Mutations in a minibinder against a Rhodanobacteraceae four helix bundle protein

The target was a four helix bundle protein from Rhodanobacteraceae, possibly a single domain of it: MTFHLPPAVRLAETLARDIEQAVSKFHRAHRYTFGADLRADMWAVLTTANRAARKPSERAALLTRLVDQVDDLKQRLRLGQSLRQFNSFGQFEALMRSAINLGQQIGGWHRQHHPKGQDGRSHAAGQRAMTLSTRDTSMVEVNQ

The starting minibinder was: MKELIKEIKELLKEIGKYNSSYASVIELMFKGILESKNPKFLKRFIKQLKEALKWLEEEYEEEKKQ

Folding the sequences together gives this model.
């Protein structure tokens, strides 16, 4: 039985597959140089996204890192376009749109785990004990 | 070369026990690297896979404490 994955993890997996497909079409001179750098950036995003999905106690920190990693990935994609590595503008555009969508999903996910100052209502260290009911489940700092 | 490929397949199998969708994406990366036919890239990939397996194992152990 497959556990429900956050949308950001599914988007990251889809983007990773699309990036591998794009790299396979790079000119041979760049496939194992620039292509390897792009793969490494994507692998880092995929790894951090999967870790954030599995570690509630570290999730906020991992999501902060993930935001930065997605920004790095977007910059790598832009470099690839300016170096004319992609087969077409359409290929670059599709990858960049996917990376932007991923960043938006991560931003929403990160906001759900935003550290609370004095409030402590929507997400707090002690929240697990206080909010055993449907309310907390619907807030879904874990599920929606 | 054949031994490196065998090691990678075994590492991917172990990683898949923890996270099968993650492993399947990494397997796609492996196929791309394999086409280079360069043992240096395969050795580098093994190092990365070992690092991935290590923290998957660590996270599994931490989940058991919770």

All structures and binding effects described here were inferred by computation rather than observed.

The first candidate combined L49Q and E63K, both in the binder's third helix. L49 had rested against target W43, and E63 had formed a salt bridge with target R54. Predicted affinity was far lower. Neither new residue held a steady contact, and the binder sat in a different pose. Losing a hydrophobic contact and reversing a charge near an arginine could each have contributed. The starting design remained the reference.

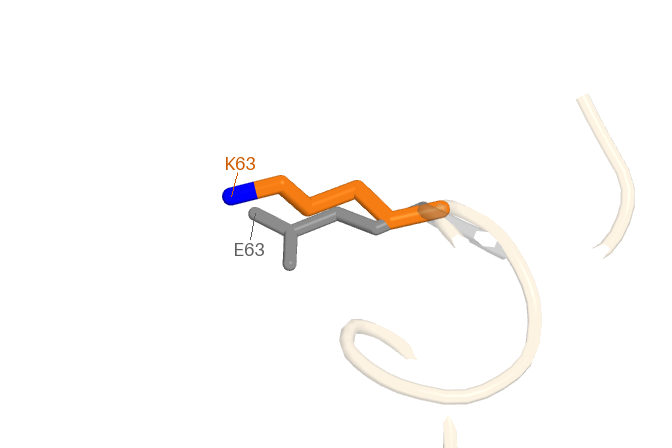
E63K with the old binder laid onto the new pose, the old side chain gray and the new orange; target residues, blue in close-ups, are too distant to appear. Only one of the repeated predictions is pictured each time, with dashes for its possible hydrogen bonds; the text counts only contacts that most of the models share.

S20P changed a serine near the start of the second helix that had no steady contact with the target. It came out ahead in the prediction and became the reference. Proline made no steady contact either, and binder Y22 lost its packing against target N50, so the contacts do not explain the gain. Proline often suits a helix's first turn and may have stiffened this one.

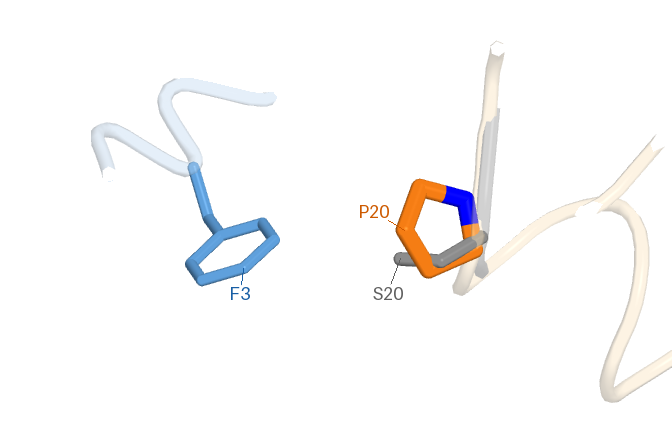
S20P, shown with target F3.

Next came S21T, Q48M and E63K together. S21 had hydrogen bonded to target E13, Q48 had lain against target W43, and E63 had paired with target R54. This candidate fell far behind in the prediction. M48 still met W43, but T21 only grazed E13, K63 found no partner, and binder Y22 came away from W43. E63K had now appeared in two large losses, though never alone.

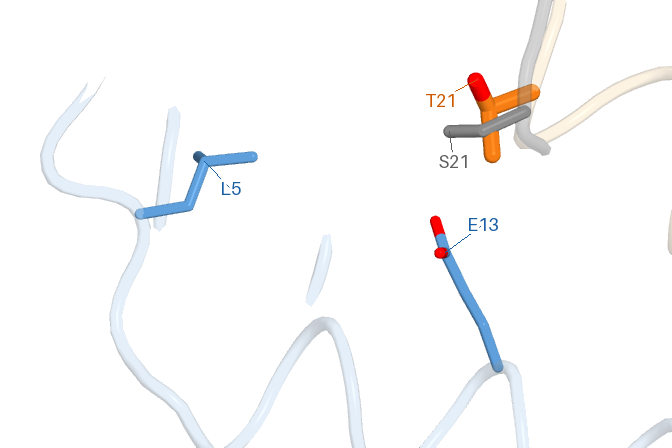
S21T, shown with target L5 and E13.

R44K and E59A both lay in the third helix. R44 had no steady partner, while E59 had bridged to target R51 and touched target K55. Predicted affinity was higher, and both mutations were carried forward. K44 stayed out of contact, and A59 tucked against target R54 and K55. The backbone of binder Y18 gained a hydrogen bond to R54, and binder Y22 and M29 rearranged their contacts. A small, helix-favoring alanine may have allowed a closer fit, although its effect was not isolated.

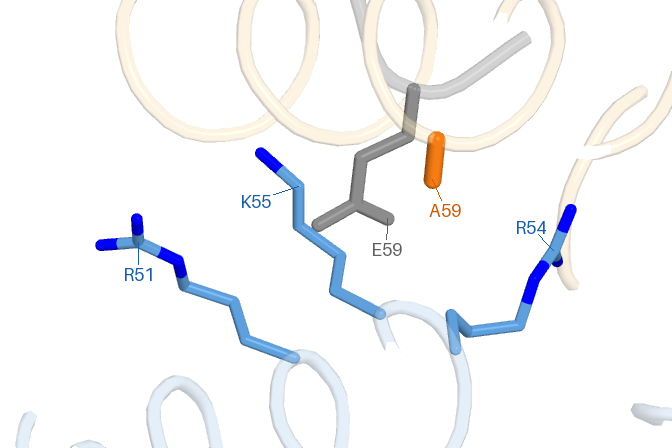
E59A, shown with target R51, R54 and K55.

The next candidate carried S36V, Q48D and W55Q. S36 had touched target Y32, Q48 had touched target W43, and W55 had spread across target T47, N50, R51 and R54. Predicted affinity dropped sharply. V36 and D48 kept their partners, whereas Q55 reached only R51 and K55 on the target, hydrogen bonding to the latter. The bridge from binder E63 to R54 also went. Giving up the broad aromatic surface was a plausible cause.

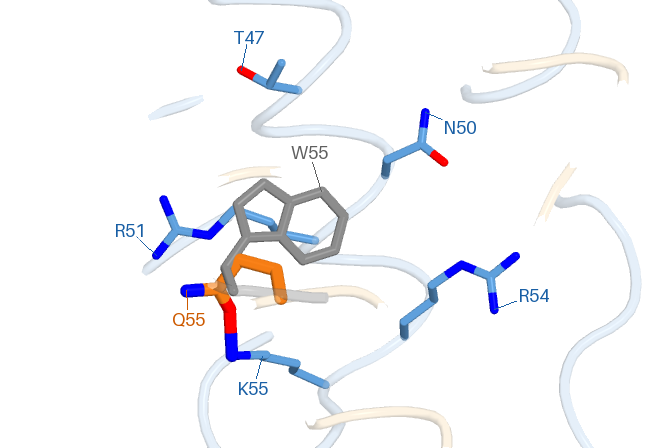
W55Q, shown with target T47, N50, R51, R54 and K55.

E63P, on its own, replaced the glutamate paired with target R54. It came out far behind in the prediction. P63 had no steady contact, and binder Y60 took up a hydrogen bond to R54 while the Y18 backbone lost its own. The missing salt bridge may have mattered, but proline this late in a helix could also have distorted the backbone.

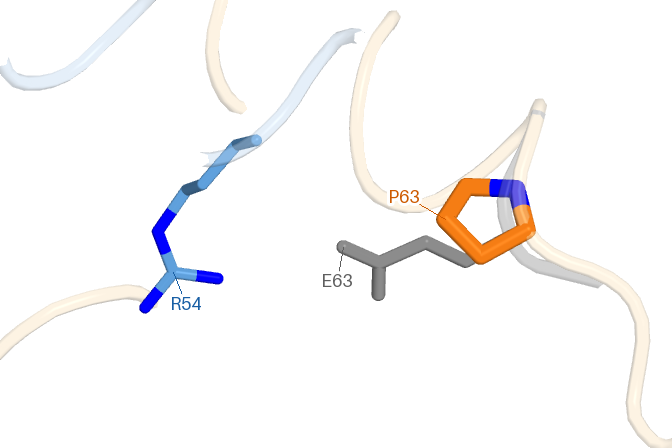
E63P, shown with target R54.

N19D, Y22F and A52V were then made together. N19, in the loop before the second helix, had hydrogen bonded to target N50. Y22 had lain on target L46, T47 and N50, with a hydrogen bond to T47, and A52 had scarcely reached target W43. With a higher predicted affinity, this became the reference. D19 formed salt bridges with target R10 and R54, despite the like charge of target E13 nearby. F22 kept the tyrosine's packing without its hydrogen bond, V52 reached W43, and binder L56 settled against R54. Better charge pairing and fuller hydrophobic packing were both reasonable explanations, and the credit could not be divided.

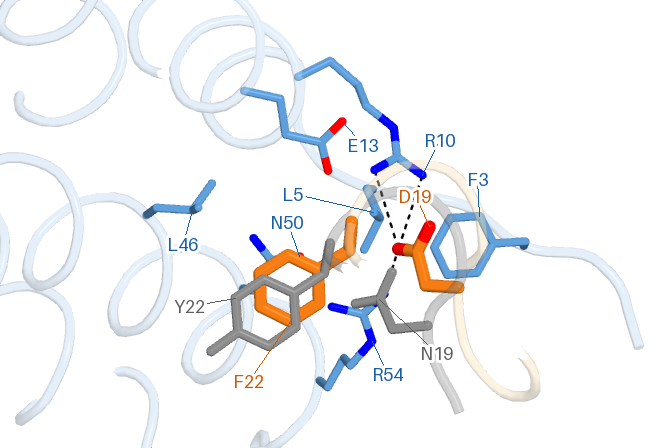
Y22F and N19D, shown with target residues including R10, E13, L46, N50 and R54.

F22I and M29V altered the second helix, where F22 had covered target L46, T47 and N50, and M29 had extended to target E20, M42 and W43. The pair came out behind in the prediction. I22 retained only N50, and V29 touched E20 and target R39 but neither M42 nor W43. These shorter, branched side chains probably lacked the reach to cover the hydrophobic patch.

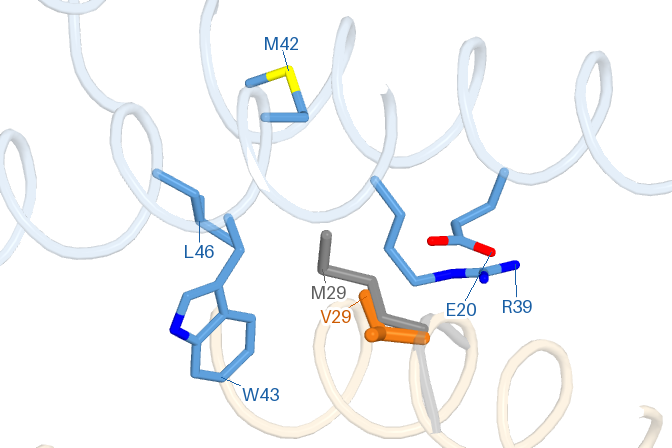
M29V, shown with target E20, R39, M42, W43 and L46.

E51K reversed the charge of a third-helix glutamate that had bridged to target R51. Predicted affinity was about the same, and the reference was kept. K51 made no steady contact, and binder W55 slipped off target T47. The bridge apparently contributed little, as is common for ion pairs exposed to water.

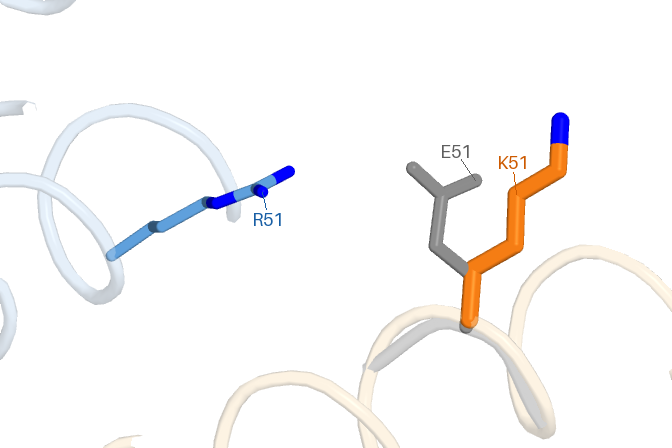
E51K, shown with target R51.

Another candidate brought together D19E, L28V and A59L. D19 had paired with target R10 and R54, L28 had leaned on target R17 and E20, and A59 had sat against R54. Predicted affinity was much lower. E19 kept R54 but lost R10, V28 lost R17, and L59 still touched R54. Binder V25, M29 and W55 each lost a contact too. Aspartate's length may have suited the space between the arginines, but any of the mutations could have been responsible.

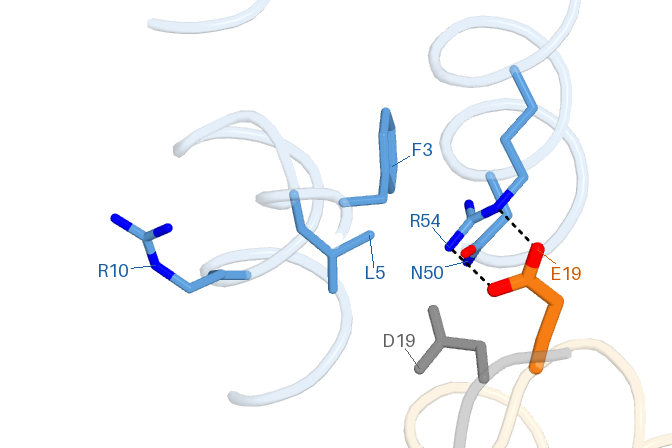
D19E, shown with target residues including R10, N50 and R54.

W55Y was paired with Y60A. W55 had covered target T47, N50 and R51, while Y60 had no steady contact. The candidate drew roughly level in the prediction and was not adopted. Y55 gave up T47 but stayed on N50 and R51 and added a hydrogen bond to N50, while A60 remained free. Another aromatic ring seemed able to do much of the tryptophan's job.

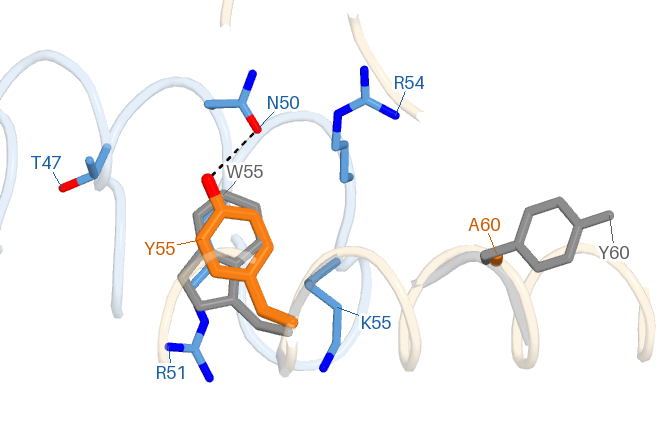
W55Y and Y60A, shown with target T47, N50, R51, R54 and K55.

S24R replaced a second-helix serine that had hydrogen bonded to target R17. Predicted affinity hardly moved, so the reference stood. R24 had no steady partner, which suggested that the hydrogen bond was dispensable and that the flexible arginine could avoid the neighboring positive charge.

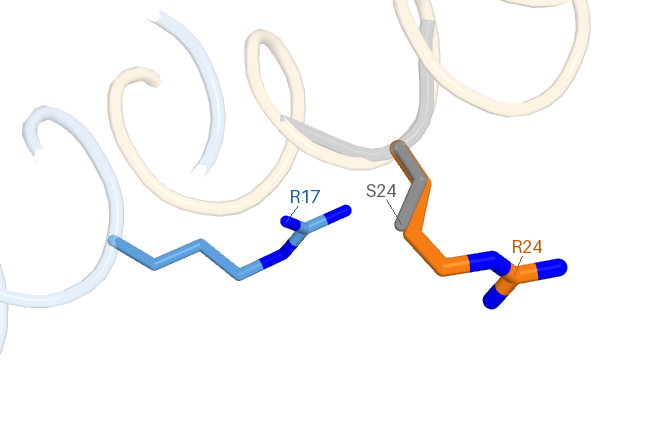
S24R, shown with target R17.

E63Y returned to a glutamate that, in this reference, no longer bridged to target R54 and only brushed target M1. The prediction was essentially unchanged, and the mutation was left out. Y63 lay against target F3 without evident benefit. The position may have become more forgiving once binder D19 had taken over the pairing with R54.

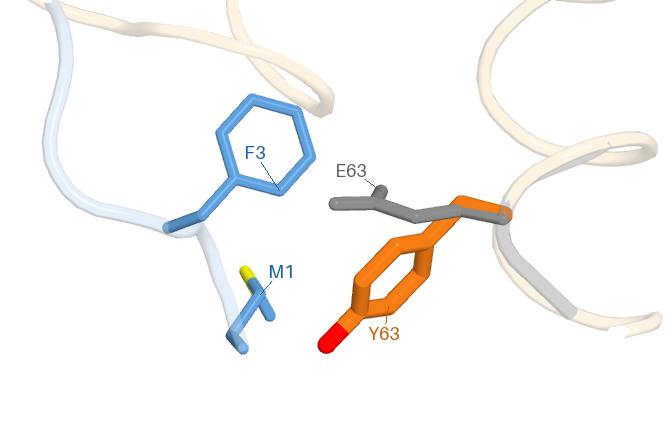
E63Y, shown with target M1 and F3.

Q48M was then tried alone, at the glutamine lying against target W43. It came out about even in the prediction and was not retained. M48 kept that contact in a somewhat shifted pose, with binder M29 now reaching target L46. Extra hydrophobicity here seemed to add little, and the result made Q48M a less likely cause of the earlier loss alongside S21T and E63K.

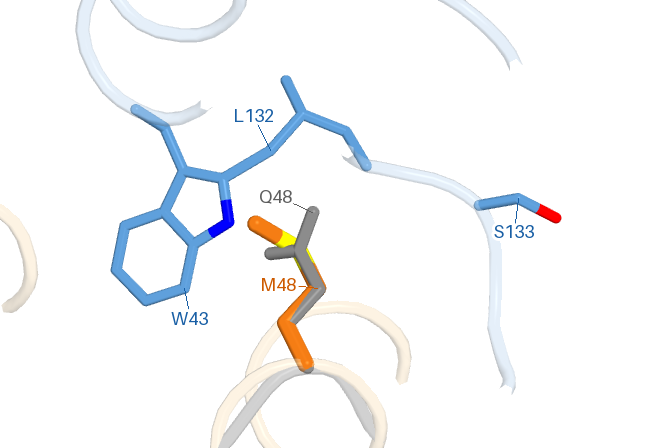
Q48M with the old binder laid onto the new pose, shown with target W43, L132 and S133.

I5V, in the first helix, was combined with Y60A, in the third. Neither original residue had steadily touched the target. Predicted affinity stayed about where it was, as did the reference. The smaller replacements made no steady contacts either, consistent with both positions lying outside the interface.

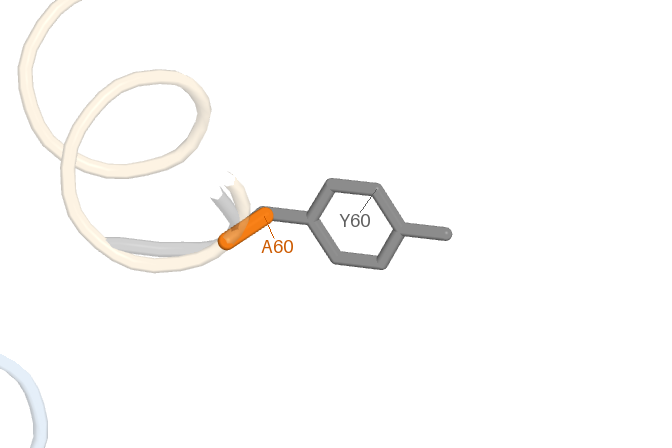
Y60A, with no target residue close enough to be drawn.

F22Q and F45E put polar side chains in place of phenylalanines. F22 had rested on target L46, T47 and N50, and F45 on target W43. The candidate landed far behind in the prediction. Q22 held only N50, E45 had no steady contact, and binder S24 and V25 came away from target R17. Binder F30 moved onto W43, but this apparently could not make up for the lost aromatic packing.

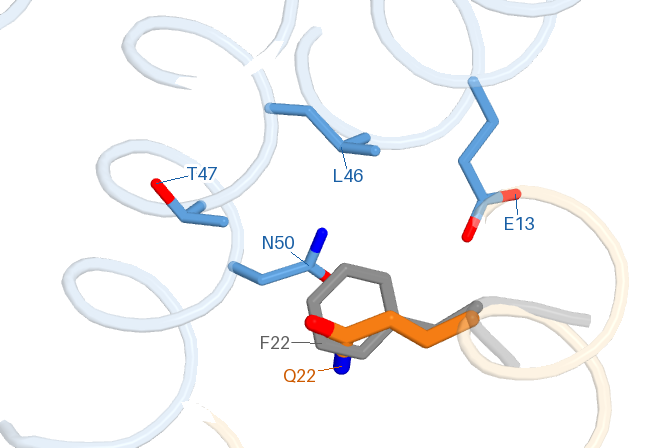
F22Q, shown with target E13, L46, T47 and N50.

V52D and W55G changed neighboring turns of the third helix, where V52 had met target W43 and W55 had covered target T47, N50 and R51. Predicted affinity fell steeply. D52 gained a hydrogen bond to T47 and a salt bridge to R51, but G55 only skimmed target K55, and binder E62 lost its bridge to that lysine. The new polar contacts were probably a poor exchange for buried surface, and glycine may also have weakened the helix.

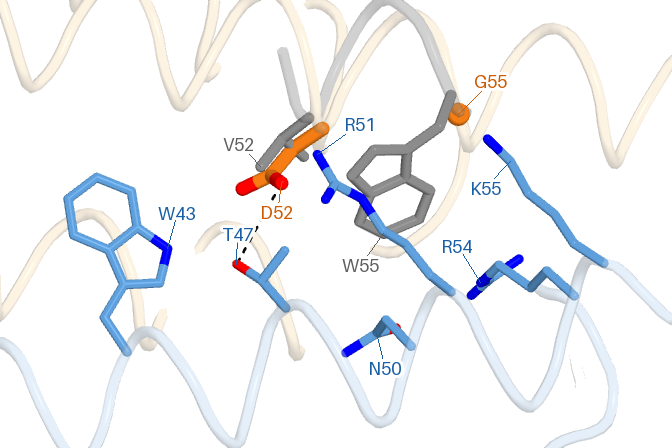
W55G and V52D, shown with target W43, T47, N50, R51, R54 and K55.

F22A, I26W and S36W all fell in the second helix. F22 had covered target L46, T47 and N50, I26 had touched target W43, and S36 had touched target Y32. This combination came out far behind in the prediction. No pose could be modelled with confidence, so there were no reliable contacts to interpret. Removing one ring while inserting bulky ones elsewhere may have spoiled the fit.

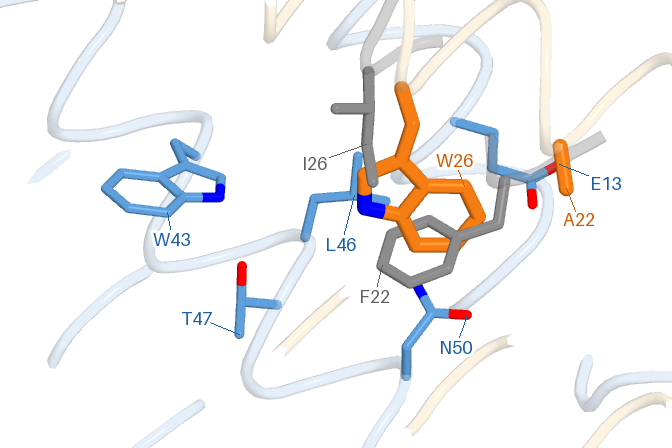
F22A and I26W, shown with target E13, W43, L46, T47 and N50.

E58I was combined with A59L. Binder E58 had bridged to target K55 while sitting near the target's own E58, and A59 had lain against target R54. Predicted affinity was far lower. I58 had no steady contact, L59 touched R54 and K55, and binder W55 lost target T47. That same contact had gone in the other candidate containing A59L, hinting that leucine crowded the helix outward, though the lost salt bridge could also have counted.

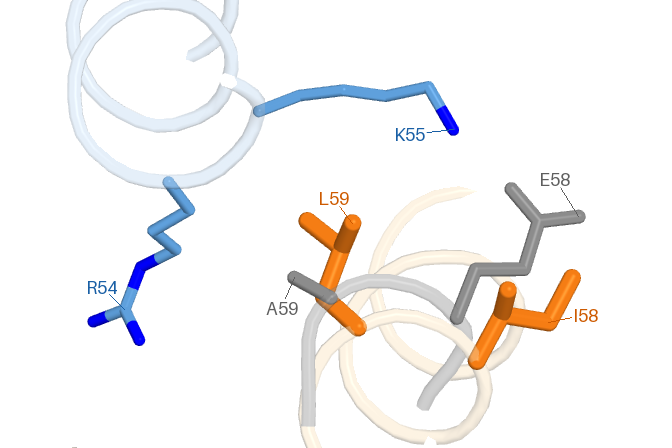
A59L and E58I, shown with target R54 and K55.

The best design overall was the reference established by N19D, Y22F and A52V, which also carried S20P, R44K and E59A. Its predicted affinity was far higher than the start's, and its interface was modelled with confidence. Its sequence was: MKELIKEIKELLKEIGKYDPSFASVIELMFKGILESKNPKFLKKFIKQLKEVLKWLEEAYEEEKKQ

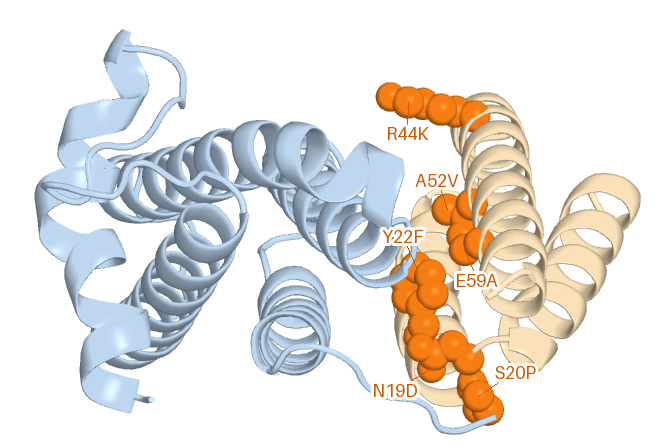
The final complex, with the target pale blue, the binder pale orange and the side chains that differ from the start as orange spheres.

The predictions favored a binder that covered the target's patch around W43, L46 and T47 with hydrophobic side chains. That meant an aromatic ring at binder position 22, tryptophan or tyrosine at 55, a long methionine at 29, and I26, F45 and V52 gathered around W43. At the basic edge of the patch, they favored aspartate at binder position 19, between target R10 and R54, along with proline at 20 and a small alanine at 59. Apart from the proline, these preferences came from combined mutations and were correspondingly less certain.

Binder positions 24, 48, 51 and 60 tolerated the replacements tried, and 63 accepted tyrosine in the final background. The predictions disfavored shrinking the central hydrophobic residues or making them polar, even when new hydrogen bonds or salt bridges appeared. They also went against proline at 63 while that position paired with target R54, and against every candidate carrying lysine at 63 or leucine at 59.